An antibody Fv against a PepSY domain-containing protein

The starting design is an antibody Fv that sits across the strands, a loop and a helix of a PepSY domain-containing protein from Gammaproteobacteria. All structures and binding effects described here are computed, and none has been measured.

Target sequence: MVNKSILLSFLIFTGSFLWAAENKAACENISKAQAVSIAQSAIKGKALSASRSKRGDTVVYRVKVLLENGRVRTILVDGCKGQVIKVD

Starting design: VH: EVQLQQSGPELVKPGASVKISCKASGYPFTFNTANWVKQSHGKSLEWIGDISPFTGYTSYNQKFKARATLTVDKSSSTAYMELRSLTSEDSAVYYCVKAIFLKDSGVQVYVWGTGTTVTVSS VL: DIVMTQSPASLAVSLGQRATISCRASKSLLEYDVNWLHWYQQKPGQPPKLLIYLVSNRFSGVPVRFSGSGSGTDFTLNIHPVEEEDVATYYCQHTNNNRLTFGSGTKLEIK

Predicted structure:
């Protein structure tokens, strides 16, 4: 299923209405498309693949990016918080 | 340059609440969790919790879970921490702490805000 | 949860000598082939400042007299030679799934 769905932007949209006591006990993991977008924000290049693996209660995405110079870098993206952990 | 500018000192009465702000600049706000850390008496450091501006997901230290609320406002690149039911034990310096990505090493490290002193008067 | 134990709580070192600060974790800090352990220096009235990231890497502008070593659960910060400007409190810090864990701190003084 290599649908190049645009990142679902409304998953980041609603910081402006603040409810007291919204405690998110369970993490809703980000999509593969969101993980690719985050990875490309960290390292500019063409996305070659993205795979997910389990990390405790959450997932980690491994996004491979082809740089202009021909190198391939792997970016680890946290599926719960949507931030880059590491670039291999 | 990443800068985390916090709101000014607070003097409050026991039982009150405080809401501290942390405005980020010089790095994309959305892709970095905002963490909050308490430093009591200029020594011990305790993590309060964090929030992802990207997903809205929060995690809390169990010690603070009932009394702390973390929020973000992406339009102003500002993170907030509200702490309720204050006692003298809450008198401390509170830091926002944000992950940044070091491009050369390919890893995250943390940048610390300016700190906000909260004094709960007895 | 990971507990970080620092020792000693304070130490006094003569100028030019070696200061050695230990940090022990209750579980291995190794994840993704990396030990997620950082060292910070804090002077009074200031936020903590990053000294060493990922065990042994000096942050930009940090003098070579600061060095770190260790792996798994046992880590060491060394300061050699100790200078006047090194009077501060030093903290180890770990991160795992965005949770921050801190050592109890070590106050360095010149004797």
């Amino acid at each position: 299923m290599v649908n190049k769905s645009i990142l679902l932007s409304f998953l980041i949209f609603t910081g402006s209405f603040l409810w007291a006591a919204e405690n998110k006990a369970a993490c809703e993991n980000i999509s593969k498309a969101q993980a690719v977008s985050i990875a490309q924000s960290a390292i500019k290049g063409k996305a070659l693949s993205a795979s997910r693996s389990k990390r405790g209660d959450t997932v980690v995405y491994r996004v491979k990016v082809l740089l202009e110079n021909g190198r391939v870098r792997t970016i680890l993206v946290d599926g719960c918080k949507g931030q880059v952990i590491k670039v291999d | 340059e990443v800068q985390l500018q916090q709101s000014g000192p607070e003097l409050v009465k026991p039982g009150a609440s405080v809401k501290i702000s942390c405005k980020a600049s010089g790095y994309p706000f959305t892709f970095n969790t905002a963490n909050w850390v308490k430093q009591s008496h200029g020594k011990s450091l305790e993590w309060i919790g964090d929030i992802s501006p990207f997903t809205g997901y929060t995690s809390y230290n169990q010690k603070f879970k009932a009394r702390a609320t973390l929020t973000v406002d992406k339009s102003s690149s500002t993170a907030y921490m509200e702490l309720r039911s204050l006692t003298s034990e809450d008198s401390a310096v509170y830091y926002c702490v944000k992950a940044i990505f070091l491009k050369d090493s390919g890893v995250q490290v943390y940048v610390w805000g300016t700190g906000t002193t909260v004094t709960v008067s007895s | 949860d990971i507990v970080m134990t620092q020792s000693p709580a304070s130490l006094a070192v003569s100028l030019g000598q070696r200061a050695t600060i230990s940090c022990r974790a209750s579980k291995s800090l190794l994840e993704y082939d990396v030990n997620w352990l950082h060292w910070y220096q804090q002077k009074p009235g200031q936020p903590p400042k990053l000294l060493i990231y990922l065990v042994s890497n000096r942050f930009s502008g940090v003098p070579v007299r600061f060095s770190g070593s260790g792996s798994g659960t046992d880590f060491t910060l060394n300061i050699h030679p100790v200078e006047e400007e090194d009077v501060a409190t030093y903290y180890c810090q770990h991160t795992n799934n965005n949770r921050l864990t801190f050592g109890s701190g070590t106050k360095l003084e010149i004797k």

Numbering is sequential along each chain rather than by an antibody scheme, and binder residues are labelled heavy or light. Heavy Asp50, Ser52, Thr55, Tyr57 and Ser59 gather around target Lys81 in the loop, while heavy Phe31 and Phe54 rest on the helix at target Ile38. The third heavy-chain loop meets a strand at target Val84 and Val87. The light chain covers target Arg55, Leu76, Ile85 and Lys86.

(1) Light tyrosine 32 to phenylalanine, with light asparagine 98 to serine, is superior by the score to the starting design. Light Phe32 keeps the ring's contacts with target Arg55, Leu76 and Ile85 and adds Val60, a largely nonpolar patch that may suit a ring without a hydroxyl. Light Ser98 gives up a hydrogen bond to target Gln83 and only grazes Lys81. Neither swap can be credited alone, and both pass into the current lead.

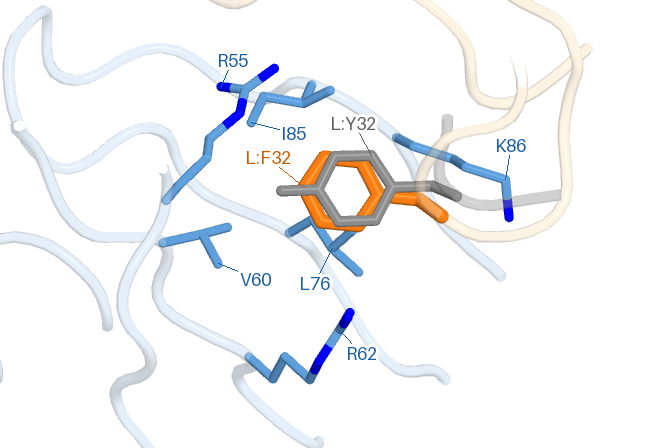
Light tyrosine 32 to phenylalanine near target Arg55, Val60, Leu76 and Ile85, with the old side chain gray, the new one orange and target residues blue. In every panel, a dashed line is a polar contact in that particular model; the text goes by what most predictions agree on, which may be fewer bonds.

(2) Heavy serine 52 to tyrosine is far inferior to the current lead by the score. The serine lies against target Lys81 and hydrogen-bonds to its backbone, whereas the variant cannot be placed reliably. A bulky ring probably does not fit so close to the loop.

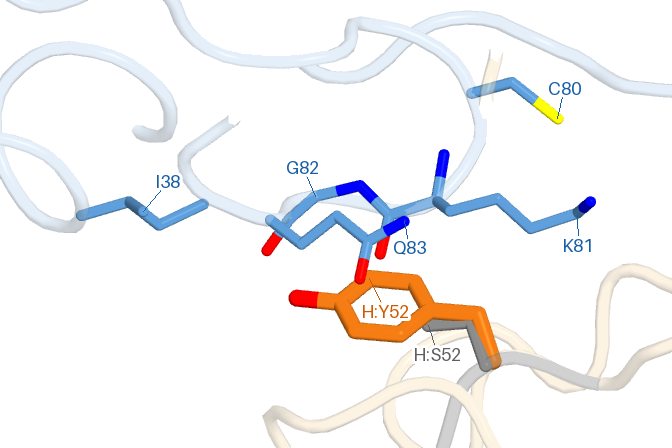
Heavy serine 52 to tyrosine, laid onto the earlier design's pose, beside target Cys80, Lys81 and Gly82.

(3) Swapping heavy phenylalanine 54 to asparagine and heavy phenylalanine 101 to alanine gives a greatly inferior score. In the current lead, the first ring contacts target Ile38 and the second Val84 and Val87. The variant has no dependable modelled position. Lost hydrophobic packing is a likely cause, though either site could be responsible.

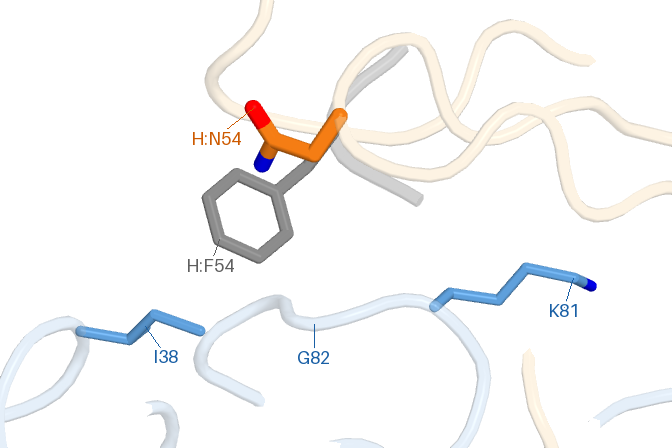
Heavy phenylalanine 54 to asparagine, laid onto the earlier design's pose, with target Ile38, Lys81 and Gly82.

(4) With heavy glutamine 108 to proline, the design is inferior by the score. The glutamine hydrogen-bonds to target Gln83 and pairs backbone to backbone with Ile85, which the proline merely brushes. Heavy Phe101 also shifts from target Val87 to Ile85. Proline has neither a backbone NH nor a polar side chain, which plausibly explains the lost bonds.

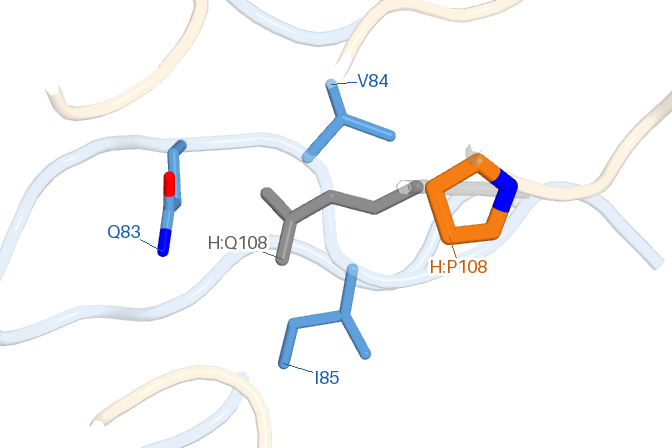
Heavy glutamine 108 to proline beside target Gln83, Val84 and Ile85.

(5) This variant combines heavy threonine 33 to leucine with light phenylalanine 32 to tyrosine, and its score is inferior. Heavy Leu33 still touches target Lys81 and Gln83 but loses the backbone hydrogen bond to the latter. Light Tyr32 loses target Val60, while heavy Ser52 and Tyr57 lose packing against target Lys81 and Cys27, respectively. Either swap may contribute.

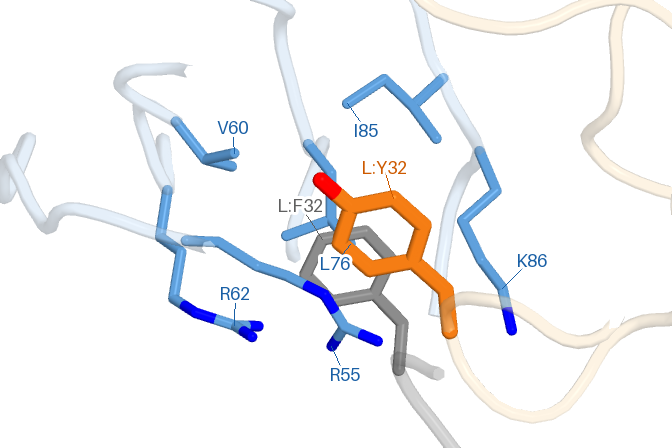
Light phenylalanine 32 to tyrosine among target Arg55, Val60, Leu76 and Ile85.

(6) Heavy threonine 55 to tryptophan, together with heavy glycine 106 to phenylalanine, is inferior by a wide margin in the score. The threonine hydrogen-bonds to the backbone of target Cys80 and touches Lys81, and the glycine pairs with the backbone of target Val87. No trustworthy pose emerges for the variant, perhaps because one or both sites lack room for a ring.

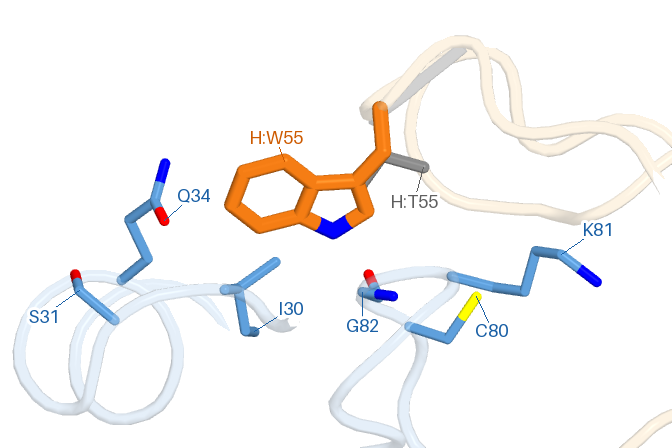
Heavy threonine 55 to tryptophan, laid onto the earlier design's pose, near target Ile30, Gln34, Cys80 and Lys81.

(7) Pairing heavy phenylalanine 54 to isoleucine with light asparagine 97 to aspartate leaves the design far inferior by the score. The original residues contact target Ile38 and Arg55, respectively, but the variant's placement is uncertain. Isoleucine may substitute poorly for the flat ring, or the new negative charge may be unwelcome near target Asp57 and Asp78.

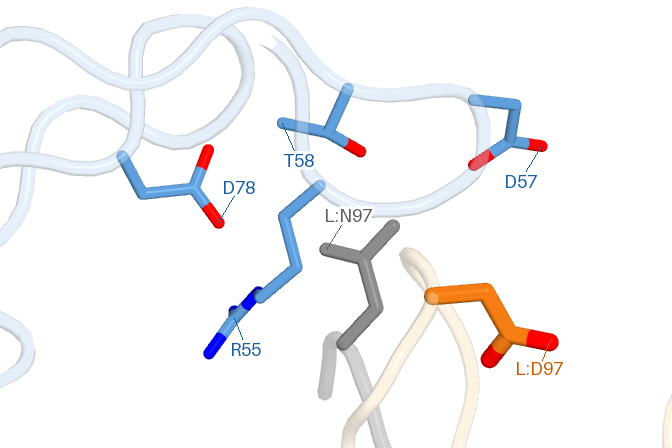
Light asparagine 97 to aspartate with target Arg55, Asp57, Thr58 and Asp78.

(8) The swaps are heavy phenylalanine 31 to tyrosine and heavy alanine 34 to methionine, and the result is greatly inferior by the score. In the current lead, heavy Phe31 only skims target Ser41, Gly82 and Gln83, and heavy Ala34 makes no consistent target contact. The variant yields no reliable pose, which these contacts do not explain.

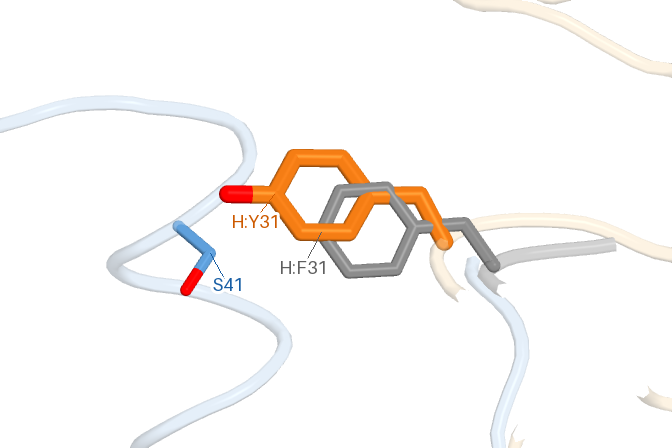
Heavy phenylalanine 31 to tyrosine beside target Ser41.

(9) Light asparagine 97 to leucine is superior by the score and joins the current lead. The asparagine's hydrogen bond and packing with target Arg55 give way to packing against Ile85. Leucine is similar in size but nonpolar, so covering this hydrophobic strand residue appears to be worth more than the polar contact.

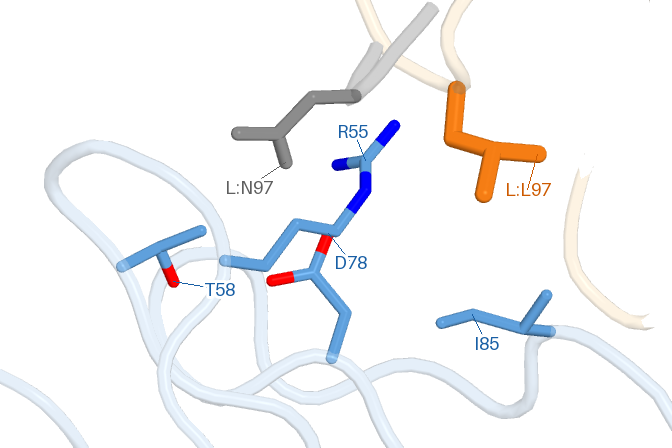
Light asparagine 97 to leucine with target Arg55, Thr58, Asp78 and Ile85.

(10) Heavy phenylalanine 31 to methionine, with heavy aspartate 50 to tryptophan, scores about level with the current lead, which stays. Heavy Met31 loses contact with target Ser41, and heavy Trp50 replaces a salt bridge to target Lys81 with packing. New contacts from heavy Phe54 to target Gly82 and from heavy Tyr57 to target Glu28 may offset any loss.

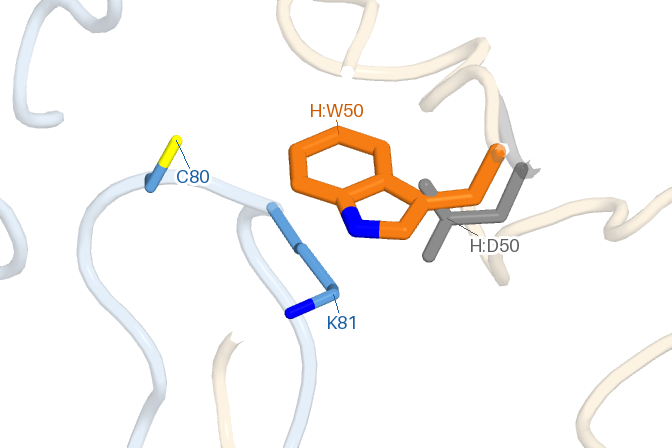
Heavy aspartate 50 to tryptophan beside target Cys80 and Lys81.

(11) Changing heavy glycine 56 to arginine and light glutamate 31 to aspartate leaves the score essentially unchanged, and the variant is not kept. Light Asp31 preserves the salt bridge to target Arg55. Heavy Arg56 and Thr58 gain backbone hydrogen bonds to target Lys24, heavy Leu70 gains one to target Asn23, and heavy Phe31 reaches target Ile38. Here, added contacts bring no net predicted benefit.

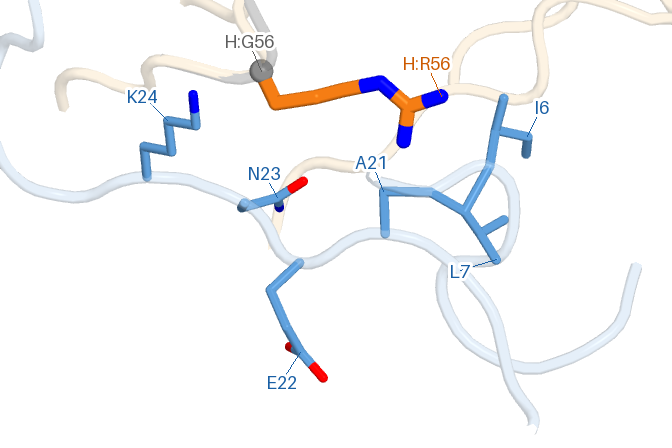
Heavy glycine 56 to arginine, with the old binder laid onto the new pose, near target Glu22, Asn23 and Lys24.

(12) A variant with heavy aspartate 50 to leucine and light asparagine 96 to aspartate is comparable by the score, so the current lead stands. Heavy Leu50 rests against target Lys81 without a salt bridge. Light Asp96 loses a backbone hydrogen bond to target Arg55, while light Leu97 and heavy Gln108 gain packing against target Arg55 and Gln83, respectively. The charge at heavy position 50 again seems dispensable.

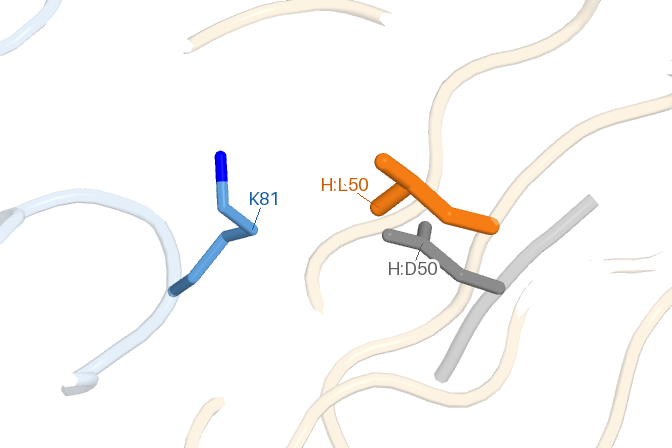
Heavy aspartate 50 to leucine beside target Lys81.

(13) Heavy glycine 106 to valine, combined with light phenylalanine 32 to tyrosine, is far inferior by the score. Heavy Val106 keeps the backbone bond to target Val87 and adds packing there. Light Tyr32 loses target Val60 but gains packing and a backbone hydrogen bond at Lys86. The contacts do not account for so large a drop, although valine might strain a backbone shape that glycine adopts easily.

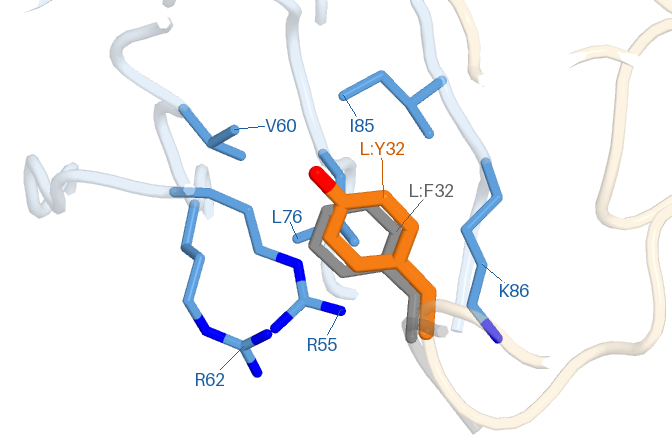
Light phenylalanine 32 to tyrosine near target Arg55, Val60, Ile85 and Lys86.

(14) Swapping heavy glutamine 108 to glutamate makes the design inferior by the score. A hydrogen bond to the backbone of target Val84 is replaced by one to Gln83, and light Phe32 loses target Ile85. Glutamine can donate a hydrogen bond to a backbone carbonyl and charged glutamate cannot, which probably matters here.

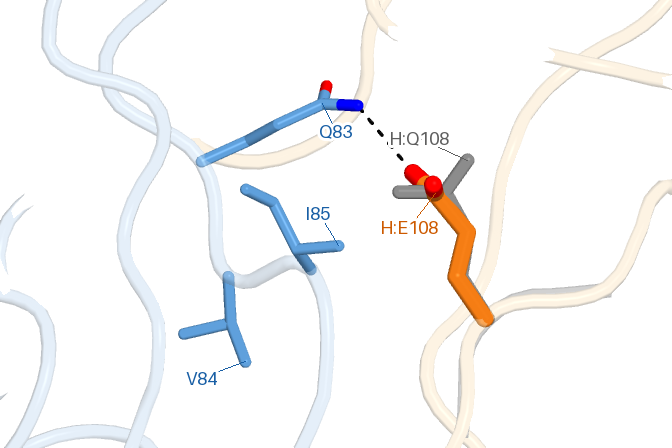
Heavy glutamine 108 to glutamate beside target Gln83, Val84 and Ile85.

(15) With heavy aspartate 50 to glutamine and light glutamate 31 to aspartate, the variant is superior by the score and becomes the current lead. Heavy Gln50 meets target Lys81 through a hydrogen bond in place of the salt bridge, and light Asp31 stays paired with target Arg55. Heavy Gln108 gains packing against target Gln83, as does light Leu97 against target Arg55. Glutamine may offer lysine a polar partner without the cost of burying an acid, but neither swap is tested alone.

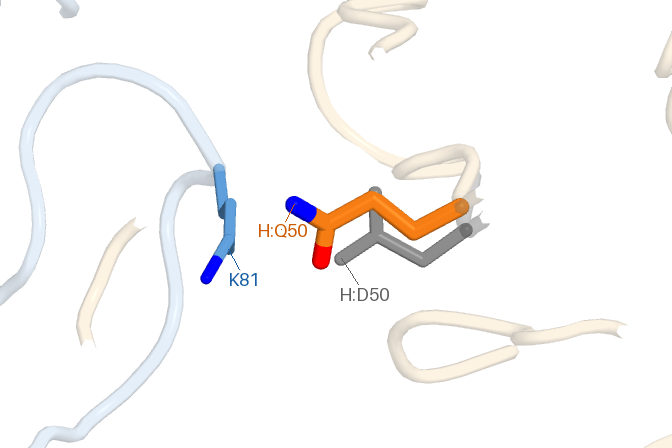
Heavy aspartate 50 to glutamine beside target Lys81.

Variant 15 is the best design overall, far superior to the start by the score and with a confidently predicted interface. It carries heavy Gln50 and light Asp31, Phe32, Leu97 and Ser98.

Final design: VH: EVQLQQSGPELVKPGASVKISCKASGYPFTFNTANWVKQSHGKSLEWIGQISPFTGYTSYNQKFKARATLTVDKSSSTAYMELRSLTSEDSAVYYCVKAIFLKDSGVQVYVWGTGTTVTVSS VL: DIVMTQSPASLAVSLGQRATISCRASKSLLDFDVNWLHWYQQKPGQPPKLLIYLVSNRFSGVPVRFSGSGSGTDFTLNIHPVEEEDVATYYCQHTNLSRLTFGSGTKLEIK

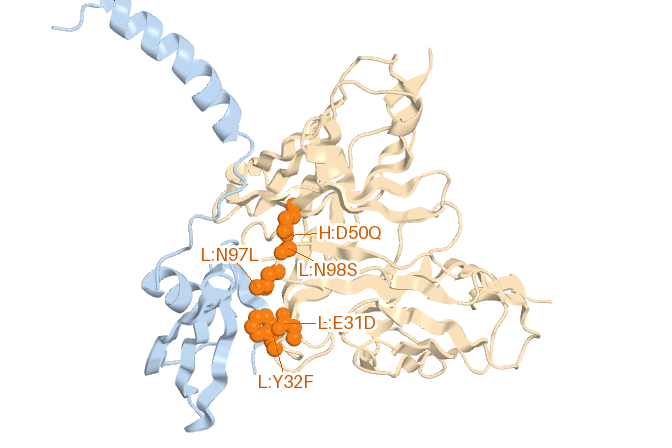
The whole final complex, with the target pale blue, the binder pale orange and side chains that differ from the start as orange spheres.

Against this target, the predictions favor nonpolar cover for the strand surface at target Val60, Leu76 and Ile85, supplied by light Phe32 and Leu97, with an acid at light position 31 facing target Arg55. Around target Lys81, they favor small hydroxyl-bearing residues at heavy position 52 and, less certainly, heavy positions 33 and 55. Heavy position 50 accepts varied side chains, with glutamine in the best combination. Along target Val84 to Val87, they favor heavy Gln108 as a hydrogen-bond donor. Evidence from paired swaps also supports keeping heavy Gly106 and the rings of heavy Phe54 and Phe101. The predictions disfavor proline or glutamate at heavy position 108 and a bulky ring at heavy position 52. More tentatively, they argue against added bulk at heavy positions 55 and 106, tyrosine at light position 32 and aspartate at light position 97.